The target is ribonuclease S-3 from Petunia hybrida, an enzyme involved in the plant's rejection of its own pollen. The binding site spans helices, strands and loops, mixing aromatic side chains with charged ones, and a 90-residue minibinder meets it with its second and third helices.

Target sequence: NFDYFQLVLTWPASFCYPKNKCQRRSNNFTIHGLWPEKKRFRLEFCTGDKYKRFLEEDNIINVLERHWIQMRFDETYANTKQPLWEHEYNRHGICCKNLYDQKAYFLLAMRLKDKLDLLTTLRTHGITPGTKHTFGEIQKAIKTVTSNNDPDLKCVENIKGVMELNEIGICYTPAADRFDRCRHSNTCDETSSTKILFRG

Starting binder: GLEERTREELERALSDLRQAFRRSTDRRVQDLAYDNAVFGFYAFVNEAHVAALARGEFPSRAAMERSRDEAVDEGKAQIKALFLRLQAAQ

Structure prediction before any mutation:
């Protein structure tokens, strides 16, 4: 049982700079995970059948790699061992198994991502790769496509001490048919005087 | 060797995770540190084993993959156990 989903999308330019030695990357947001969450408790590592590796005959590996690219790994390792998908399911996806079995969980995450185009949304509001903006400006832009529900913006401080946008969480009801509010992760400086880098 | 380098990288991953918990009580910071520890270790072990295969240190790709997968499974379990222990302690 859980209170809401958080779809977490990673910005590859930030993810890969400089600490993650990416072997492959996307030019657009990519899925990190889909997290069933409770408002007041951690929900993770639930009991249940663990991740079963997708096989070529399941006809899903290529589409998963386009939506949920395993940037730290070469294609051969990524497609055979599927480390990101295994980790995300065993930690998070297993906790919604009463509503969504493994395949349904991955298909849902991809369907939700396909309904969003956050890069275009941000660009429409003047927030383009290489520019800096306040937390409020980024949040306001995202809320235009989430029915005014708060996203969870996730920042990192890079190696040069610059705060940059790393991930965006978008939240949904458990049926995934409406947006819901996300809790703030508190990783971004939310003051109006601080600009957050949207890395190019 | 490969076994020693793998052990050293696991200790680094565990140390980084401990440090993140010492520096912050924020769940998001701690979660990111856990993911980074797990996937940093995965990537290192794969890269190191592939390189060792190229140097002829394994009799076959299958032997390399078995060794790599065992090391990953063992290290992943230790990182998870520490993560859960650190969460429980706060």
């Amino acid at each position: 049982n859980f209170d809401y989903f958080q779809l977490v999308l990673t910005w590859p330019a930030s993810f890969c700079y400089p600490k993650n030695k990416c072997q492959r990357r996307s030019n657009n947001f990519t899925i990190h995970g889909l997290w069933p969450e409770k408002k007041r408790f951690r929900l993770e590592f639930c009991t249940g059948d663990k991740y079963k590796r997708f096989l070529e005959e399941d006809n899903i590996i290529n589409v998963l790699e386009r939506h949920w690219i395993q940037m730290r790994f070469d294609e051969t390792y990524a497609n055979t061992k599927q480390p990101l998908w295994e980790h995300e399911y065993n930690r998070h996806g297993i906790c919604c198994k009463n509503l969504y079995d493994q395949k349904a969980y991955f298909l849902l995450a991809m369907r939700l991502k396909d309904k969003l185009d956050l890069l275009t949304t941000l660009r429409t509001h003047g927030i383009t790769p290489g520019t800096k903006h306040t937390f409020g400006e980024i949040q306001k832009a995202i809320k235009t496509v989430t029915s005014n529900n708060d996203p969870d913006l996730k920042c990192v401080e890079n190696i040069k001490g610059v705060m940059e946008l790393n991930e965006i969480g978008i939240c949904y009801t458990p049926a995934a048919d409406r947006f819901d509010r996300c809790r703030h992760s508190n990783t971004c400086d939310e003051t109006s005087s601080t600009k957050i880098l949207f890395r190019g | 060797g490969l076994e020693e380098r793998t052990r050293e990288e696991l200790e680094r991953a565990l140390s980084d995770l401990r440090q993140a918990f010492r520096r912050s009580t924020d769940r998001r910071v701690q979660d990111l540190a856990y993911d980074n520890a797990v996937f940093g270790f995965y990537a290192f072990v794969n890269e190191a084993h592939v390189a060792a295969l190229a140097r002829g240190e394994f009799p076959s790709r299958a032997a390399m993959e078995r060794s790599r997968d065992e090391a990953v499974d063992e290290g992943k379990a230790q990182i998870k156990a520490l993560f859960l222990r650190l969460q429980a302690a706060q």

All structures and outcomes described here are computed predictions for the interface, not measurements. Swaps always refer to the binder, and each mutant is built on, and compared with, the best design so far.

The first mutant carries Q87W, in helix 3, and is predicted to bind much more weakly. The binder's Gln87 rests against the target's Arg42 and hydrogen-bonds to Glu44. Tryptophan keeps the first contact but loses the bond, and the binder's Arg28 also loses its original salt bridge and some packing. The bulky ring may disturb the fit well beyond its own position. Gln87 stays.

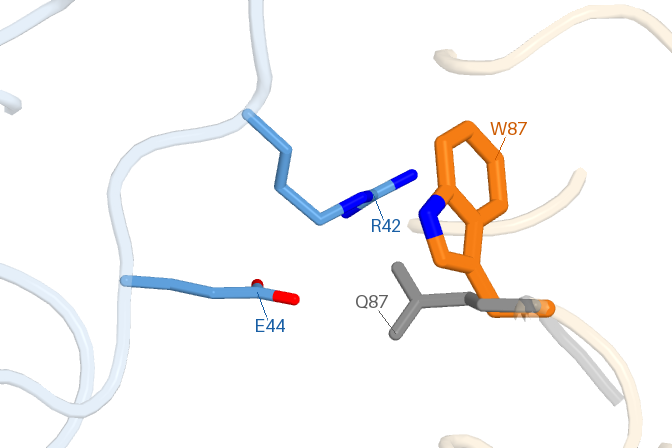
Q87W beside target Arg42 and Glu44, with the old side chain in gray, the new one in orange and target residues in blue. In every panel, a dashed line is a polar contact in that particular model; only those that persist from model to model count as bonds in the text.

With R28Y, in helix 2, predicted binding becomes much tighter. Arginine forms a salt bridge with the target's Glu167 but also sits near the positive Lys154. Tyrosine lies against Lys154, Glu167 and Thr187 and hydrogen-bonds to Asn166 and Glu167. A neutral ring with a polar tip probably suits this patch of mixed charge because it packs and bonds without repulsion. Tyr28 is carried forward.

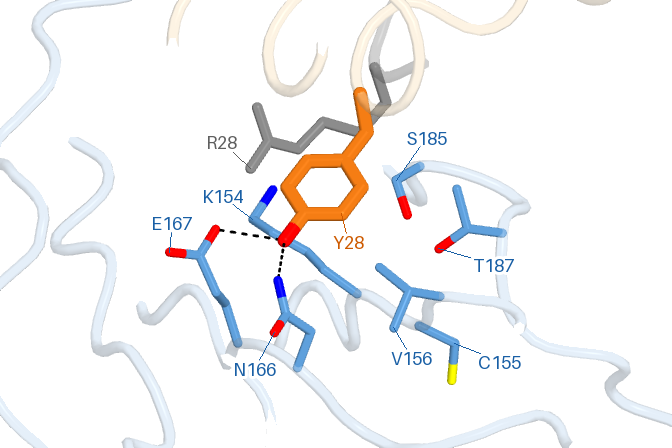
R28Y among target Lys154, Asn166, Glu167 and Thr187.

Pairing R27E with N46M, both in helix 2, gives a mutant predicted to bind more weakly. Glu27 replaces like-charge encounters with salt bridges to the target's Arg42 and Arg183, while Met46 touches the target's Tyr77 as asparagine does. However, the binder's Asp35 and Asn36 lose their hydrogen bonds to the target's His32 and Arg72. Those central losses may outweigh the new bridges, though neither swap can be blamed alone. Both are dropped.

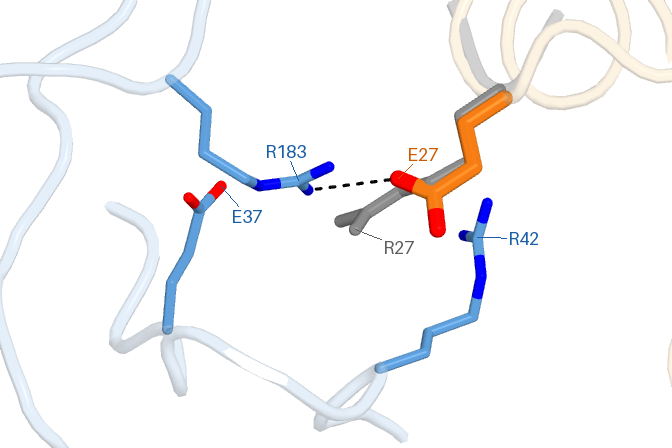
R27E near target Glu37, Arg42 and Arg183.

R27W leaves predicted binding about the same. Tryptophan removes the positive charge beside the target's Arg42 and leans on both that residue and Phe41. Other contacts come and go, with no net benefit, so Arg27 remains.

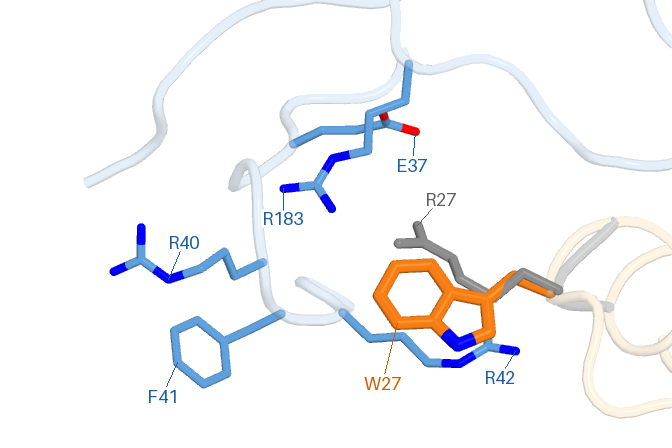
R27W with target Phe41, Arg42 and Arg183.

The helix 3 mutant combining F83Y and L84H is predicted to bind slightly more weakly. Old and new side chains alike touch the target's Phe45, and Tyr83 adds hydrogen bonds to the target's Arg42, Glu44 and Arg91. Polar groups must shed water to enter an interface, and the new bonds may not quite repay that cost. Neither swap is kept.

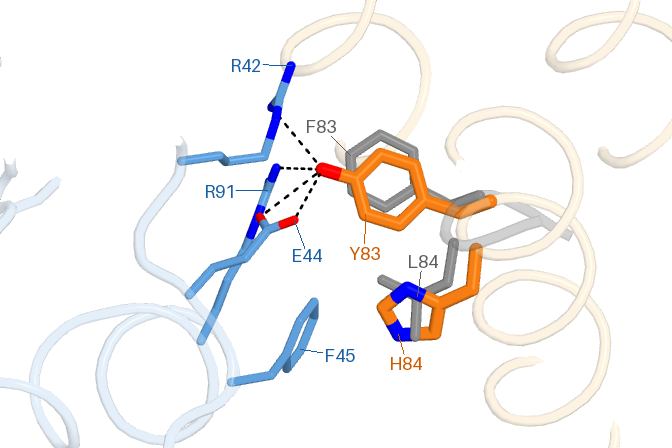
F83Y and L84H around target Arg42, Glu44, Phe45 and Arg91.

N36D and F39N, made together in the middle of helix 2, weaken predicted binding. Asp36 turns a hydrogen bond with the target's Arg72 into a salt bridge. But where Phe39 nestles among the target's Arg72, Phe73, Pro83, Leu84 and His87, the short Asn39 hardly reaches that surface. Lost packing is a plausible cause, although the swaps are not separated. The pair is discarded.

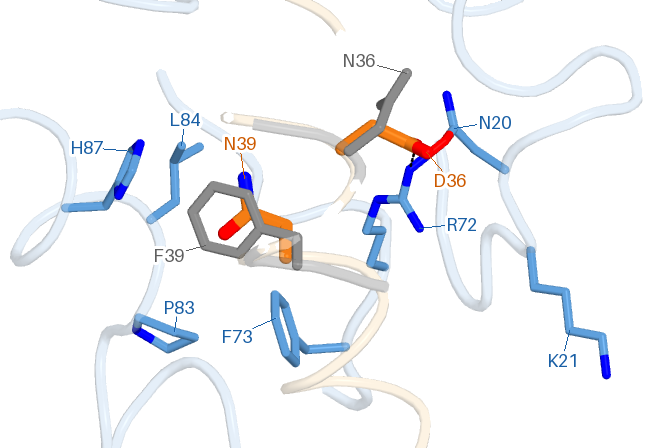
N36D and F39N facing target Arg72, Phe73, Pro83, Leu84 and His87.

The F39Q mutant is predicted to bind slightly more tightly. Glutamine, one carbon longer than asparagine, retains phenylalanine's contacts with the target's Arg72 and Phe73 and hydrogen-bonds to the backbone of Pro83 and Leu84. A polar side chain seems acceptable here if it can reach partners. The best design so far now holds Tyr28 and Gln39.

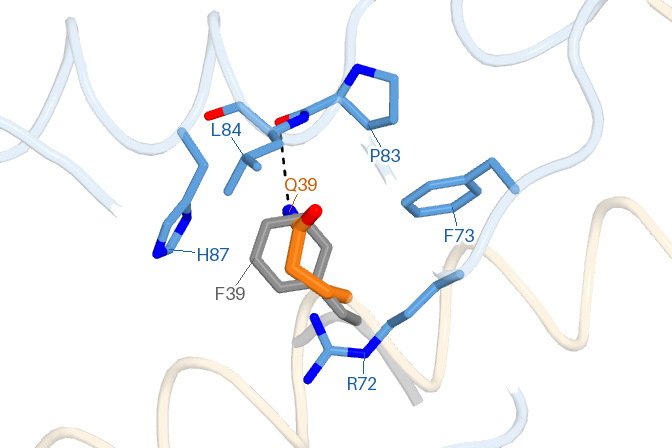
F39Q amid target Arg72, Phe73, Pro83 and Leu84.

N46H makes little difference to predicted binding. Histidine, like asparagine in this design, hydrogen-bonds to the target's Asp74 and sits against Tyr77. The two appear to do the same job, and Asn46 stays.

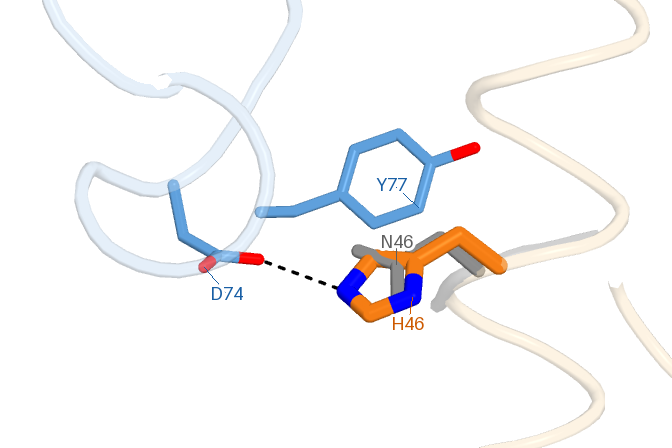
N46H next to target Asp74 and Tyr77.

With V38N, in helix 2, the binder is expected to bind more weakly. Either side chain touches the target's His87, but the neighbors suffer: the binder's Asn36 and Gln39 lose hydrogen bonds to the target's Arg72 and Pro83, respectively. Asparagine is more polar than valine and a poor helix former, so it may unsettle this stretch. Val38 is retained.

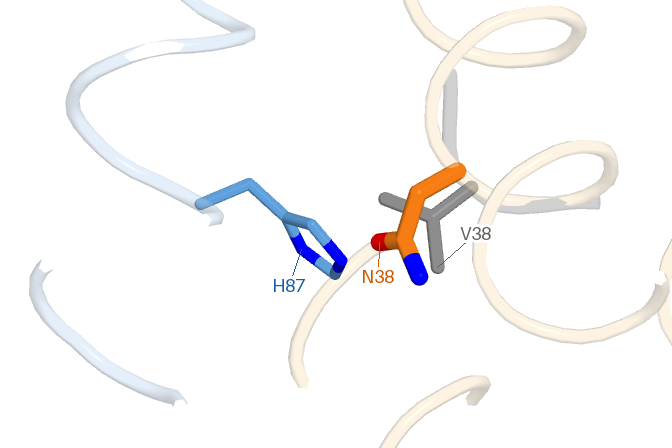
V38N against target His87.

L32Y, also in helix 2, is predicted to bind about as tightly as the best design so far. Leucine only grazes the target's Val156 and Asn166, whereas tyrosine rests on the former and hydrogen-bonds to the latter. The contacts do not explain why this brings no gain. Leu32 stays.

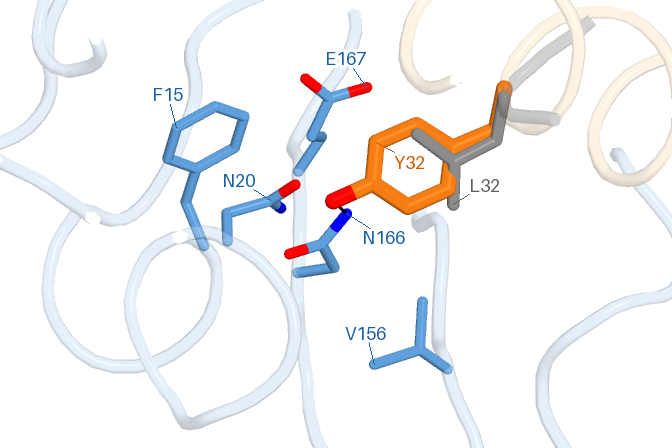
L32Y near target Val156 and Asn166.

Q87A has essentially no effect on predicted binding. Alanine gives up glutamine's contacts with the target's Arg42 and Glu44, which suggests that they contribute little. It also implies that tryptophan's earlier penalty owes more to bulk than to the missing hydrogen bond. The swap is not adopted.

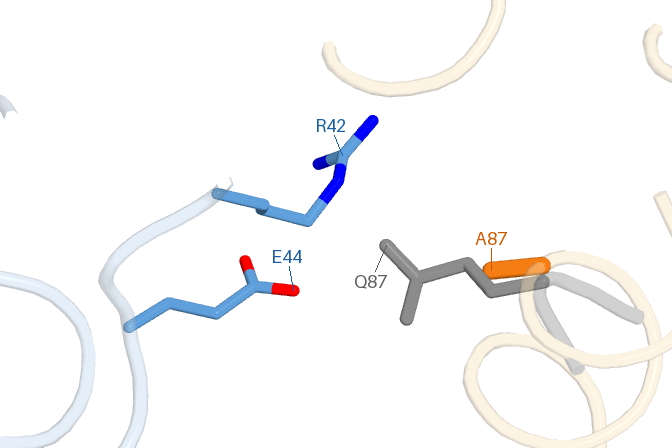
Q87A beside target Arg42 and Glu44.

A mutant with both N36Q and Q39V is predicted to bind more weakly. Gln36 loses asparagine's hydrogen bond to the target's Arg72. Val39 still touches the target's Arg72 and Phe73, but cannot make glutamine's bonds to the backbone of Pro83 and Leu84 and offers no packing there instead. Either loss could matter, and both swaps are set aside.

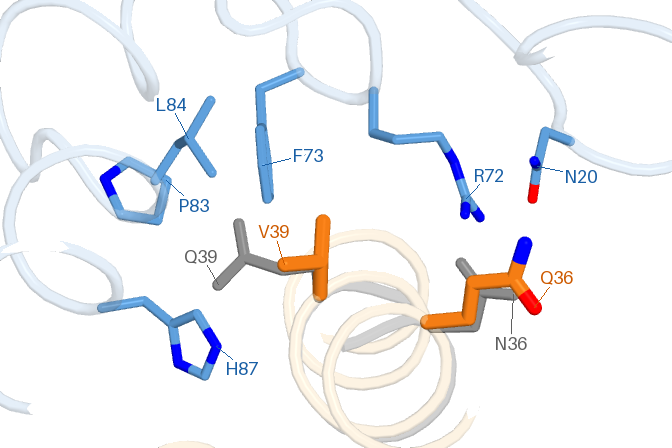
N36Q and Q39V with target Asn20, Arg72, Phe73, Pro83 and Leu84.

Combining Q39L with Y42E, a helical turn apart, slightly tightens predicted binding. Leu39 trades the backbone hydrogen bonds for packing across the target's Arg72, Phe73, Pro83, Leu84 and His87, much like the original phenylalanine. Glu42 keeps tyrosine's contact with the target's Phe73, leaves Pro83, and both touches and hydrogen-bonds to Tyr77. The gain may come from either change or both, and the two join Tyr28 in the best design so far.

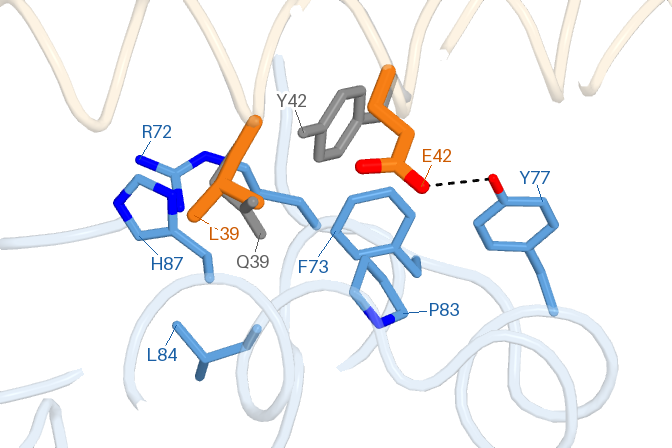
Q39L and Y42E among target Arg72, Phe73, Tyr77, Pro83, Leu84 and His87.

After Y34E, in helix 2, predicted binding is about level. Tyrosine lies against the target's Phe45, His87 and Arg91, while glutamate hydrogen-bonds to His87 and forms a salt bridge with Arg91. The binder's Asp35 meanwhile loses its own bond to that histidine. The exchange appears roughly even, and Tyr34 remains.

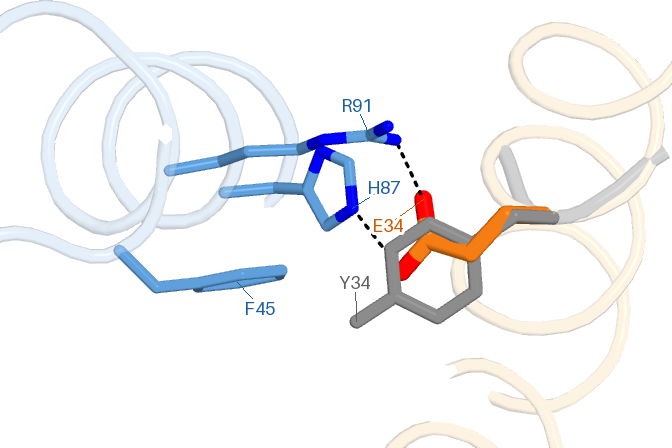
Y34E facing target Phe45, His87 and Arg91.

The R27D mutant shows no real change in predicted binding. Aspartate converts a like-charge pairing with the target's Arg42 into a salt bridge, but helix 3 loses contacts, including the bridge from the binder's Lys76 to the target's Glu86. A better local charge match need not improve the whole interface. Arg27 is kept.

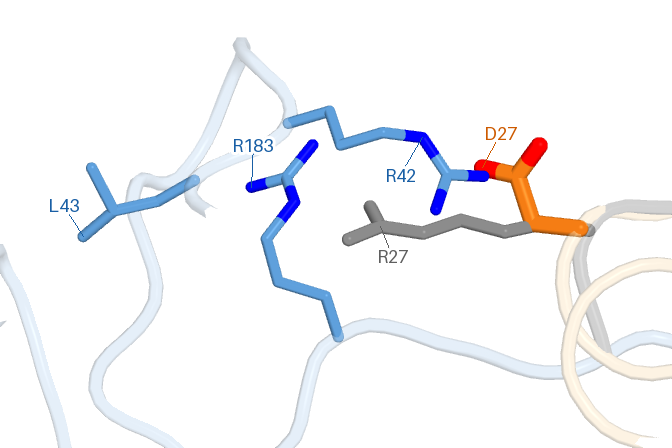
R27D near target Arg42, Leu43 and Arg183.

V38R together with G40E, both in helix 2, leaves predicted binding much as it is. Arg38 preserves valine's contact with the target's His87 and adds a salt bridge to Glu86, while Glu40, like glycine, scarcely meets the target. The new bridge may be worth little in competition with water, or the swaps may offset each other. Neither is carried forward.

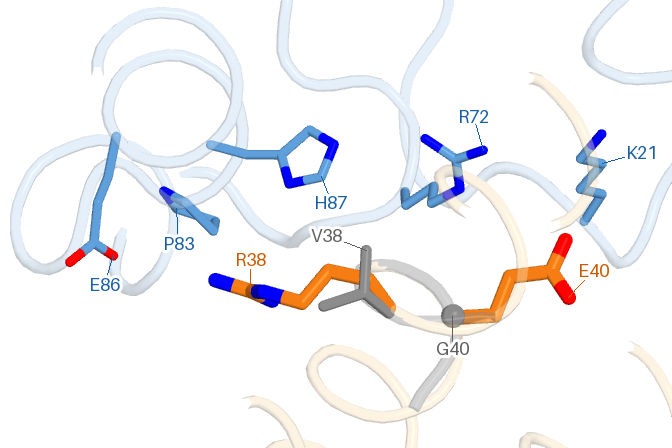
V38R and G40E with target Lys21, Arg72, Glu86 and His87.

The best design overall carries R28Y, F39L and Y42E relative to the start. It is predicted to bind much more tightly, with a confidently modelled interface, and R28Y is the largest step.

Final binder: GLEERTREELERALSDLRQAFRRSTDRYVQDLAYDNAVLGFEAFVNEAHVAALARGEFPSRAAMERSRDEAVDEGKAQIKALFLRLQAAQ

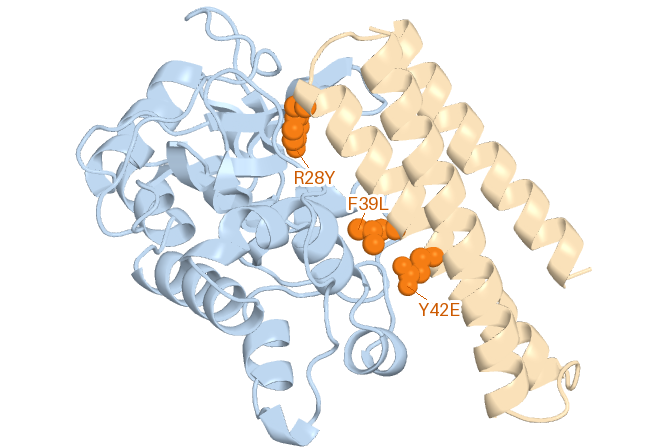
The whole final complex, with the target in pale blue, the binder in pale orange and the side chains changed by R28Y, F39L and Y42E as orange spheres.

Against this target, the predictions favor an interface carried mainly by helix 2. The clearest preference is at binder position 28, for a neutral aromatic that can hydrogen-bond beside the target's Lys154, Asn166 and Glu167. Position 39 appears to need enough reach to engage the target from Arg72 and Phe73 across to Pro83 and Leu84, as leucine and glutamine do, and Glu42 works alongside Leu39. In the best model, the binder's Asp31 and Asp35 pair with target arginines, Asn36 bonds to the target's Arg72, and the nonpolar Phe83 and Leu84 of helix 3 cover the target's Phe45.

The predictions argue against tryptophan at binder position 87 and asparagine at 38. With less certainty, since the swaps come in pairs, they also disfavor a short side chain at 39 combined with replacing Asn36, Glu27 combined with Met46 and, mildly, more polar residues at 83 and 84. Extra contacts from positions 27 and 32 bring no predicted gain, so a new bond is best judged together with what the rest of the interface gives up.